# Antibody mutations at the NrdH interface

NrdH is a small, glutaredoxin-like redox protein.

Target sequence: MVVLYTTNCPRCIVLEKKLKQKGIEFEARTDFDVKEMIKKGFASAPLLEVDGEIMAFNEANQWINNN

The binder was an antibody Fv, with each chain numbered sequentially rather than by an antibody convention.

Starting design: VH: QVQLPESGPRLVKPSETLSLTCSVSGESISKDNVDWTWIRQHPGKGLEWIGNIYYTGITDYSPSLKTRLTISIDTSKNQFYLRLNSATAADTAVYYCARLGGGLDDDGIPVLLMGVWGQGTTVTVSS VL: DIVMTQSPLSLPVTPGEPASISCRSSQSLVAGDDDTFLDWYLQKPGQSPQLLIYLVSRRASGVPDRFSGSGSGTYFTLKISRVEAEDVGVYYCMQSSPTSMTFGQGTKVEIK

Modelled complex:
Amino acid sequence: MVVLYTTNCPRCIVLEKKLKQKGIEFEARTDFDVKEMIKKGFASAPLLEVDGEIMAFNEANQWINNN
Amino acid sequence: QVQLPESGPRLVKPSETLSLTCSVSGESISKDNVDWTWIRQHPGKGLEWIGNIYYTGITDYSPSLKTRLTISIDTSKNQFYLRLNSATAADTAVYYCARLGGGLDDDGIPVLLMGVWGQGTTVTVSS
Amino acid sequence: DIVMTQSPLSLPVTPGEPASISCRSSQSLVAGDDDTFLDWYLQKPGQSPQLLIYLVSRRASGVPDRFSGSGSGTYFTLKISRVEAEDVGVYYCMQSSPTSMTFGQGTKVEIK
């Protein structure tokens, strides 16, 4: 249950490529409001949601590396 | 071949706004997977990241400059810009624009690289 | 912010000798796999910085194999096995995570 929130920015592409190379099944979503996510205290894209828990780039990168 | 010439006034008076342009040639500035970057280098000192802009207008700013800093983009002119308000002598530097790309290297490894830099333009803040 | 600290700041060398530059980060850059966004740049006299090493140890295109990078966590090293006259300039380490980028102070390598 992995969702990648992406604007196709440089760090977004890094996470997407890592997910694919690890064979992690995920849904890519581009239909989200980056500004609204930031207002709620989340970082800008990319964001990775795993079982409802949202991670910004650094945490997401570590999660992918460990899975 | 992508090139990133910087341009703008070489002399800025204290308290005025430092304004620079980066003109992108060889590719569209409206490119996925690329952040357009400003970096500066102080006399006799090292490199300092200023900020990035993605073509959609999303920016990331250095915390130390954030309160004085605006980076903007004009996709119709294939240019992005630096404005640094309330200039002081500490803003005297060589200013570079650079291309921060995400993708795969030749071995298929995910990478985040600044492989293309402009030639740099010197800005002096002085009376 | 992550602070990157280089040592030494000045490194006079004789051509043919090895050189070693260290870079320390104020926080660990990556845990888990070997996927650390730690890069090295060389700025030759009168030129813009050029990418030398990325992901700690990977040489950029066209970079001679006398350059090597290593390290993990908070400590990283760039080595030049045999310095050549064309290797003079200022070397910078840089980290590009999380949403910011931070350079070391630079190490000036020069012929003594």
């Amino acid at each position: 249950m992995v969702v990648l929130y992406t604007t196709n920015c440089p760090r977004c592409i890094v996470l997407e490529k890592k997910l694919k190379q690890k064979g992690i099944e995920f849904e890519a979503r581009t239909d989200f409001d980056v500004k609204e996510m930031i207002k709620k205290g989340f970082a800008s894209a990319p964001l990775l949601e795993v079982d409802g828990e949202i991670m910004a780039f650094n945490e997401a990168n570590q999660w992918i590396n460990n899975n | 071949q992508v090139q990133l010439p910087e341009s703008g006034p070489r002399l800025v008076k204290p308290s005025e706004t430092l304004s620079l342009t980066c003109s992108v040639s060889g590719e569209s500035i409206s490119k996925d997977n690329v952040d357009w970057t400003w970096i500066r280098q102080h006399p006799g000192k090292g490199l300092e990241w200023i900020g990035n802009i993605y073509y959609t207008g999303i920016t990331d700013y250095s915390p130390s400059l954030k309160t004085r800093l605006t980076i903007s983009i004009d996709t119709s002119k294939n240019q992005f810009y630096l404005r640094l308000n309330s200039a002081t002598a500490a803003d005297t530097a060589v200013y570079y624009c650079a291309r921060l790309g995400g993708g795969l290297d030749d071995d298929g490894i995910p990478v985040l690289l600044m492989g293309v830099w402009g030639q740099g333009t010197t800005v002096t803040v002085s009376s | 912010d992550i602070v990157m600290t280089q040592s030494p700041l000045s490194l006079p060398v004789t051509p043919g000798e090895p050189a070693s530059i260290s870079c320390r980060s104020s926080q660990s850059l990556v845990a888990g796999d070997d996927d650390t966004f730690l890069d090295w740049y060389l700025q030759k006299p009168g030129q813009s910085p050029q990418l030398l090493i990325y992901l700690v140890s990977r040489r950029a295109s066209g970079v001679p194999d006398r350059f090597s990078g290593s390290g993990s966590g908070t400590y990283f090293t760039l080595k030049i096995s045999r310095v050549e006259a064309e290797d003079v300039g200022v070397y910078y380490c840089m980290q590009s995570s999380p949403t910011s980028m931070t350079f070391g102070q630079g190490t000036k390598v020069e012929i003594k």

The site on NrdH comprised the T7–C9 loop, the helix running from P10 to Q21, and a second helical patch around F57 and N58. All structures and binding effects described here were computed, not measured. Each variant was built on and compared with the best design so far, called the template.

## The CDRs around the P10–Q21 helix

Heavy-chain P110D made predicted binding far weaker. In CDR-H3, the proline had rested against target V14, K17, K18 and Q21, and the variant could not be placed reliably on NrdH. Despite the nearby lysines, aspartate may have been a poor exchange for a ring that offered nonpolar surface and stiffened the loop.

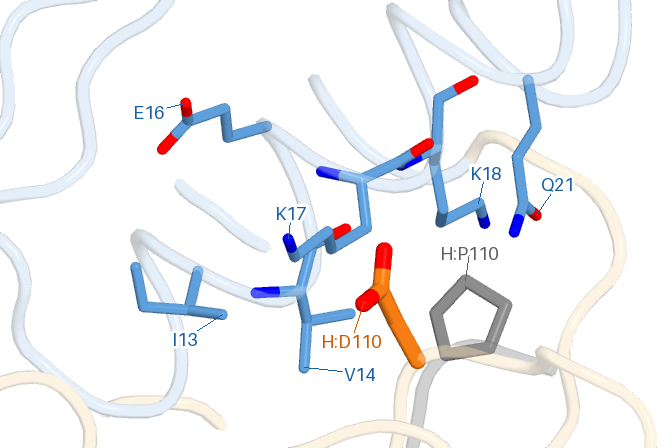
Heavy-chain P110D laid onto the template's pose near target V14, K17, K18 and Q21, with the old side chain gray, the new one orange and target residues blue. In every panel, a dashed line is a polar contact in that particular model; the description keeps to bonds found in a majority of the models.

With heavy-chain G102A, the modelled interaction got weaker. This CDR-H3 glycine had only grazed target P10 and I13, and the alanine variant had no dependable pose. Even a methyl group may have crowded the helix or disfavored a backbone shape open to glycine.

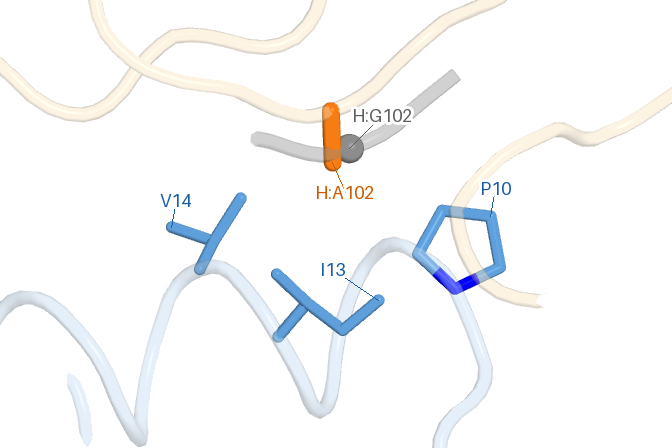
Heavy-chain G102A beside target P10, I13 and V14.

The variant with heavy-chain V111E and light-chain D33Y was expected to be a much weaker binder. The valine had brushed target V14, the aspartate had made no lasting contact, and the variant's placement was uncertain. A charge beside nonpolar V14 was a plausible cost, but the effects of the two mutations could not be separated.

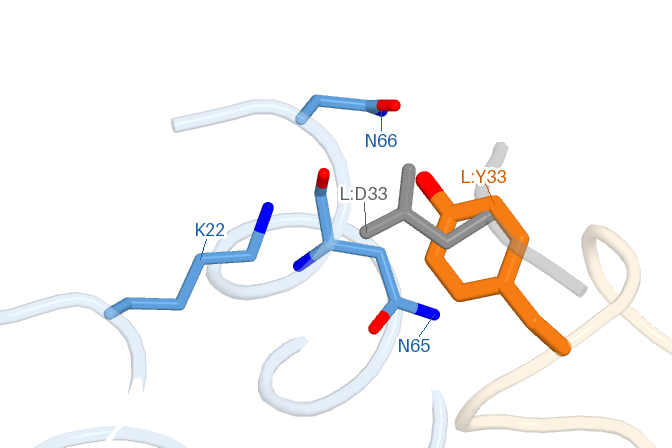
Light-chain D33Y laid onto the template's pose near target K22, N65 and N66.

Heavy-chain D35E weakened predicted binding greatly. The CDR-H1 aspartate had packed against target P10, whereas the glutamate variant yielded no trustworthy complex. The mutation kept the charge and added just a methylene, and the contacts did not explain so large an effect.

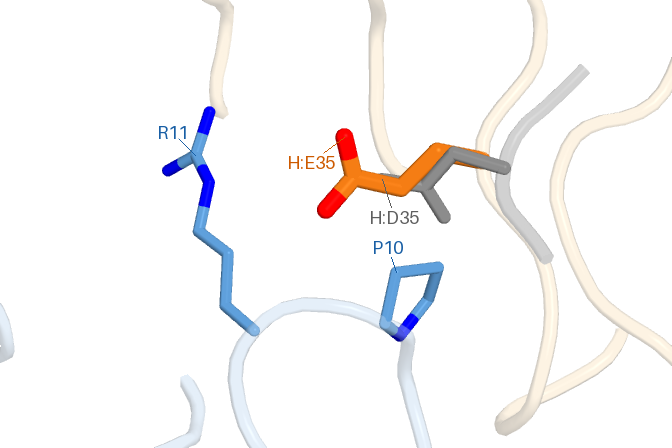
Heavy-chain D35E beside target P10 and R11.

For heavy-chain N33M, the modelled interaction got much weaker. The CDR-H1 asparagine had formed a backbone-to-backbone hydrogen bond with target N8 and leaned on I13. No reliable pose emerged with methionine, whose longer side chain may have been hard to accommodate with the backbones so close.

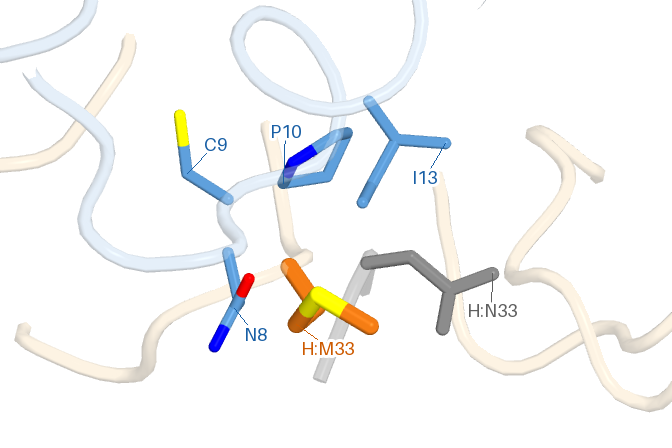
Heavy-chain N33M beside target N8, C9, P10 and I13.

## The light-chain loops and their heavy-chain neighbors

Light-chain A31G made predicted binding far stronger. The CDR-L1 alanine had skimmed target Q62 and N65. Glycine made no persistent contact, but neighboring light-chain V30 now packed against Q62. Removing the methyl may have let the loop settle differently against this helix. The variant became the template.

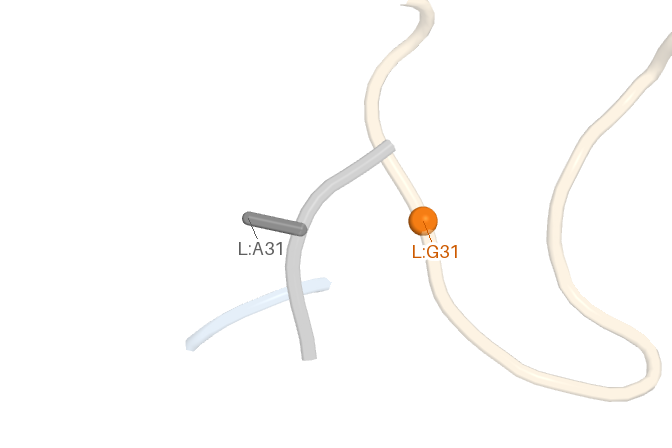
Light-chain A31G, with the earlier binder laid onto the variant's pose and no target residue close enough to be drawn.

Heavy-chain G101T together with light-chain P98N gave stronger predicted binding. Threonine only grazed target P10, as glycine had. In CDR-L3, the proline had packed against target F57 and N58, whereas asparagine hydrogen-bonded to N58 and, through its backbone, to R11.

Elsewhere, heavy-chain D60 gained a hydrogen bond to target S44, and light-chain F37 gained packing on V14. Light-chain S97 lost its backbone bond to R11, while light-chain D35 traded side-chain hydrogen bonds to N61 and N65 for packing on N65. An amide plausibly suited the polar surroundings, but neither mutation was tested alone. Both were carried into the new template.

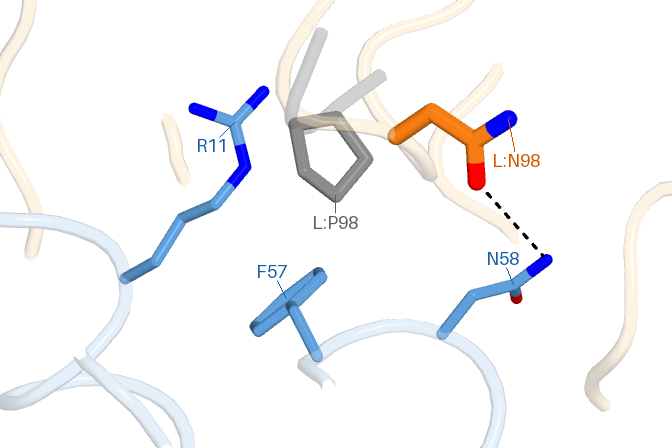
Light-chain P98N beside target R11, F57 and N58.

Heavy-chain I58L with light-chain S97T left predicted binding about the same. In CDR-H2, leucine kept isoleucine's nonpolar contact with target V34. Threonine packed against N58, where serine had only brushed F57 and N58, and light-chain D35 switched from packing on N65 to hydrogen bonding with it. These conservative mutations were not retained.

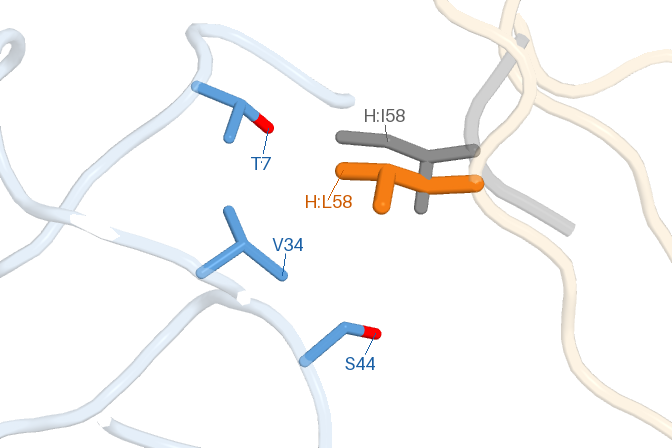
Heavy-chain I58L beside target T7, V34 and S44.

## Both faces of the site: P10, K17 and N58

Heavy-chain D35E, made on the current template, left the modelled interaction essentially unchanged. Glutamate packed against target P10 as aspartate had, although light-chain N98 lost its hydrogen bond to N58. The contrast with the starting design suggested that tolerance of the longer side chain depended on the rest of the interface. The template kept aspartate.

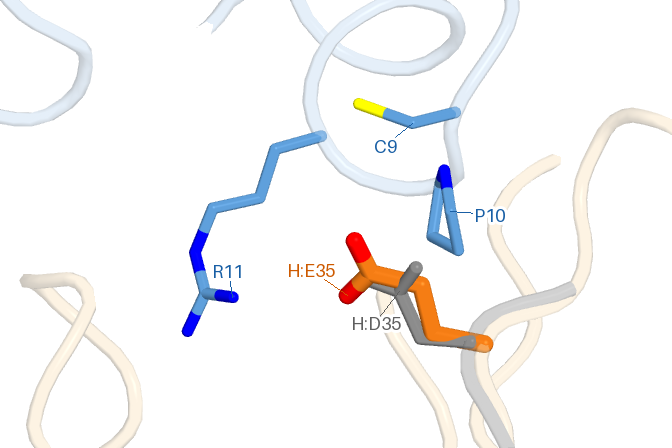
Heavy-chain D35E beside target C9, P10 and R11.

With heavy-chain L104E, predicted binding held level. The CDR-H3 leucine had packed against target K17. Glutamate preserved that packing and added a salt bridge to K17 and a hydrogen bond to Q21. The cost of stripping water from these polar groups may have offset the new bonds, and leucine stayed.

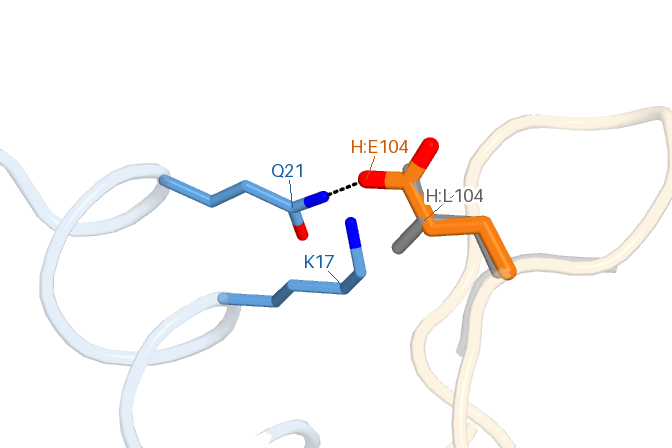
Heavy-chain L104E beside target K17 and Q21.

Light-chain V30L was expected to bind about as well as the template. Valine had packed against target Q62, and the longer leucine lay against N58 instead. Light-chain D35 gained a hydrogen bond to N65 as light-chain N98 lost its bond to N58. The exchanges appeared to balance, and the template stood.

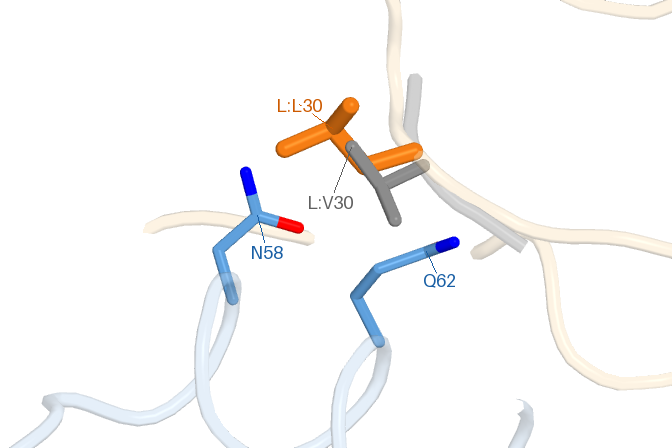
Light-chain V30L beside target N58 and Q62.

Heavy-chain G102E with light-chain G32S made the modelled interaction far weaker. The heavy-chain glycine had lightly touched target P10, I13 and V14, while the light-chain glycine had no stable contact. The variant could not be positioned with confidence. Crowding at heavy-chain 102 would fit the earlier alanine result, here with a charge facing nonpolar residues, though the serine could also have contributed.

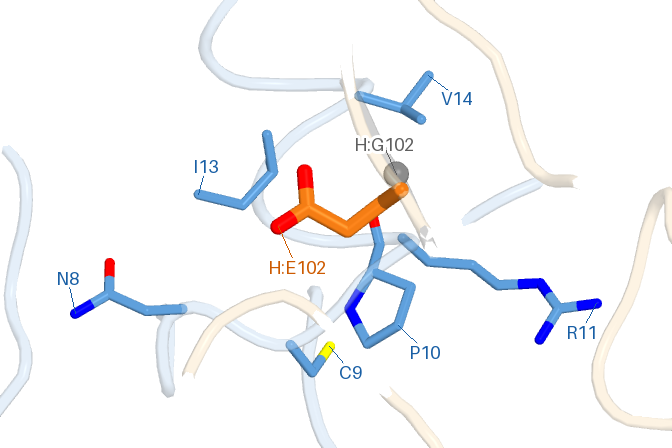
Heavy-chain G102E laid onto the template's pose near target P10, I13 and V14.

For heavy-chain L104Y/L112G, predicted binding was much weaker. L104 had packed against target K17, and L112 against P10 and R11. The variant had no dependable pose. Glycine removed a nonpolar side chain and tyrosine added bulk, so lost packing, crowding or both could have been responsible.

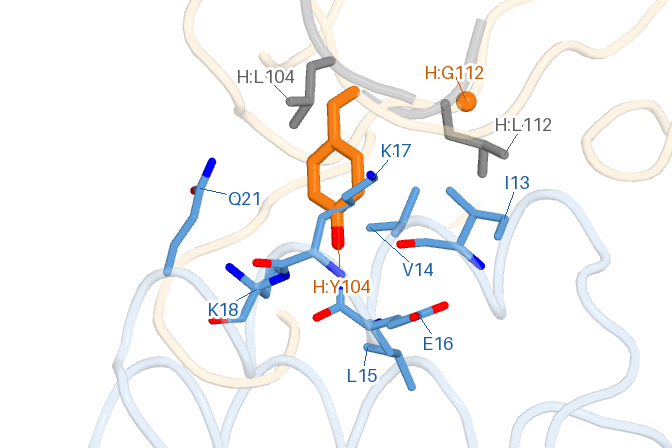
Heavy-chain L104Y/L112G laid onto the template's pose near target I13, V14, K17, K18 and Q21.

Combining heavy-chain D35E with light-chain V30L made little difference to predicted binding. Glutamate maintained the contact with target P10, and leucine reached N58 as well as valine's partner, Q62. As with each mutation alone on this template, extra length brought no evident benefit, and neither was kept.

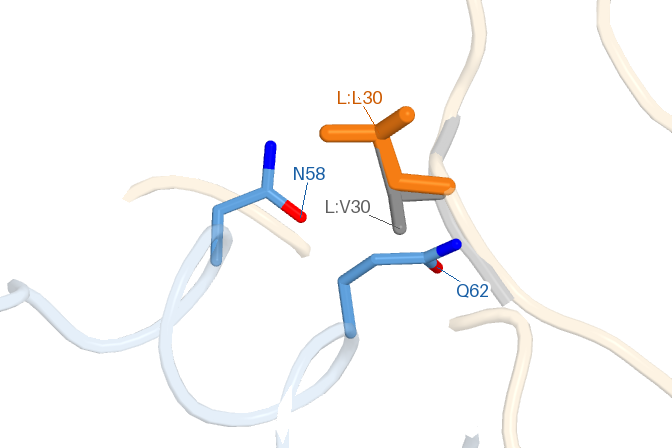
Light-chain V30L beside target N58 and Q62.

## CDR-H1 and CDR-H2 at the T7–C9 loop

Heavy-chain Y54I left the modelled interaction at a similar strength. Tyrosine had hydrogen-bonded to the backbone of target T7 and N8 and packed against T7 and C9. Isoleucine retained only the T7 packing. Heavy-chain L112 gained contact with V14, light-chain D35 went from packing on N65 to hydrogen bonding with it, and light-chain N98 lost its bond to N58. The tyrosine's bonds thus seemed dispensable or compensated, but the template did not change.

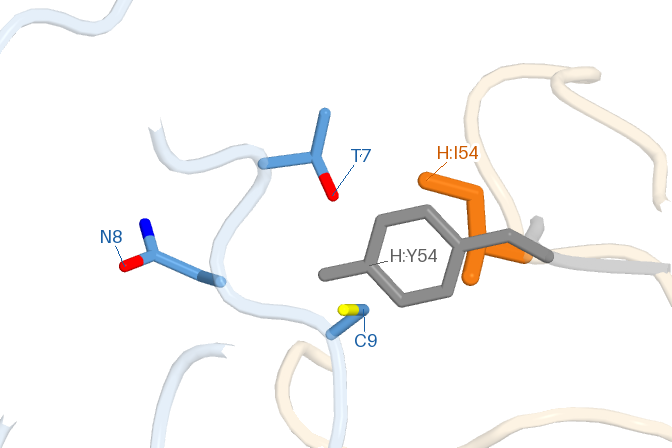
Heavy-chain Y54I beside target T7, N8 and C9.

Heavy-chain N33G/I58L was expected to be neither a stronger nor a weaker binder. Glycine lost the packing on target I13 but preserved the backbone bond to N8. Leucine left V34 and merely brushed T7, while light-chain D35 gained a hydrogen bond to N65. Alongside the methionine result, this suggested that heavy-chain 33 tolerated shrinking better than lengthening, although the backgrounds differed. Neither mutation was carried forward.

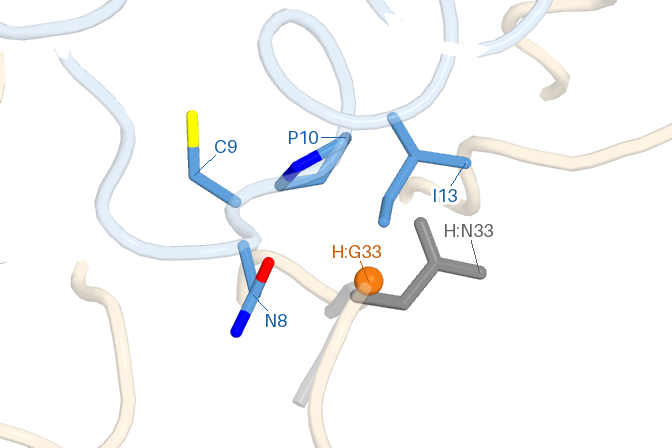
Heavy-chain N33G beside target N8, C9, P10 and I13.

## The complex as a whole

The best design carried heavy-chain G101T and light-chain A31G/P98N. Its interface was modelled with confidence, and its predicted binding was far stronger than that of the starting design.

Final design: VH: QVQLPESGPRLVKPSETLSLTCSVSGESISKDNVDWTWIRQHPGKGLEWIGNIYYTGITDYSPSLKTRLTISIDTSKNQFYLRLNSATAADTAVYYCARLTGGLDDDGIPVLLMGVWGQGTTVTVSS VL: DIVMTQSPLSLPVTPGEPASISCRSSQSLVGGDDDTFLDWYLQKPGQSPQLLIYLVSRRASGVPDRFSGSGSGTYFTLKISRVEAEDVGVYYCMQSSNTSMTFGQGTKVEIK

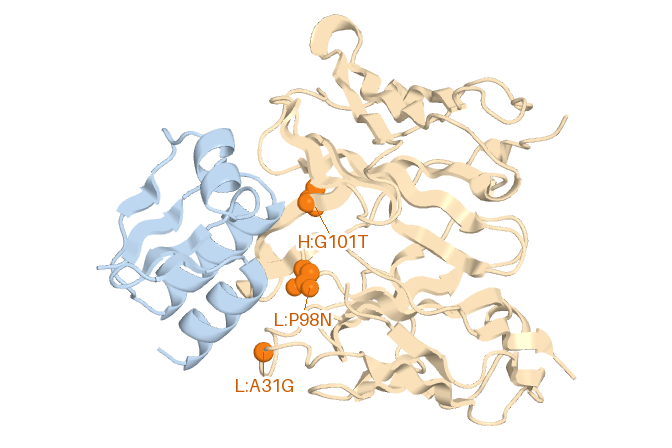
The final complex, with NrdH pale blue, the antibody pale orange and side chains that differ from the start as orange spheres.

## What NrdH wants from a binder

Along the P10–Q21 helix, the predictions favored close, largely nonpolar packing: heavy-chain P110 against target K17, K18 and Q21, heavy-chain L112 against P10 and R11, and light-chain F37 against V14 and F57. Polar contacts surrounded this packing, including the light-chain D35 salt bridge to K18 and backbone bonds from heavy-chain N33 to N8 and heavy-chain G108 to Q21. F37, light-chain D35 and G108 were never mutated, so their importance was inferred from contacts alone.

The predictions also favored glycine at heavy-chain 102 and light-chain 31, and the pairing of heavy-chain T101 with light-chain N98, whose backbone and amide bonded to target R11 and N58. Heavy-chain 54 and 58 and light-chain 30 accepted other hydrophobic residues. Heavy-chain 104 took leucine or glutamate, and heavy-chain 35 tolerated glutamate only in the later template.

The modelled results argued against aspartate at heavy-chain 110, added bulk at 102 and methionine at 33. Less certainly, because they came in pairs, they also argued against a charge at heavy-chain 111 and removal of the side chain at 112. An added salt bridge or hydrogen bond did not by itself ensure stronger predicted binding.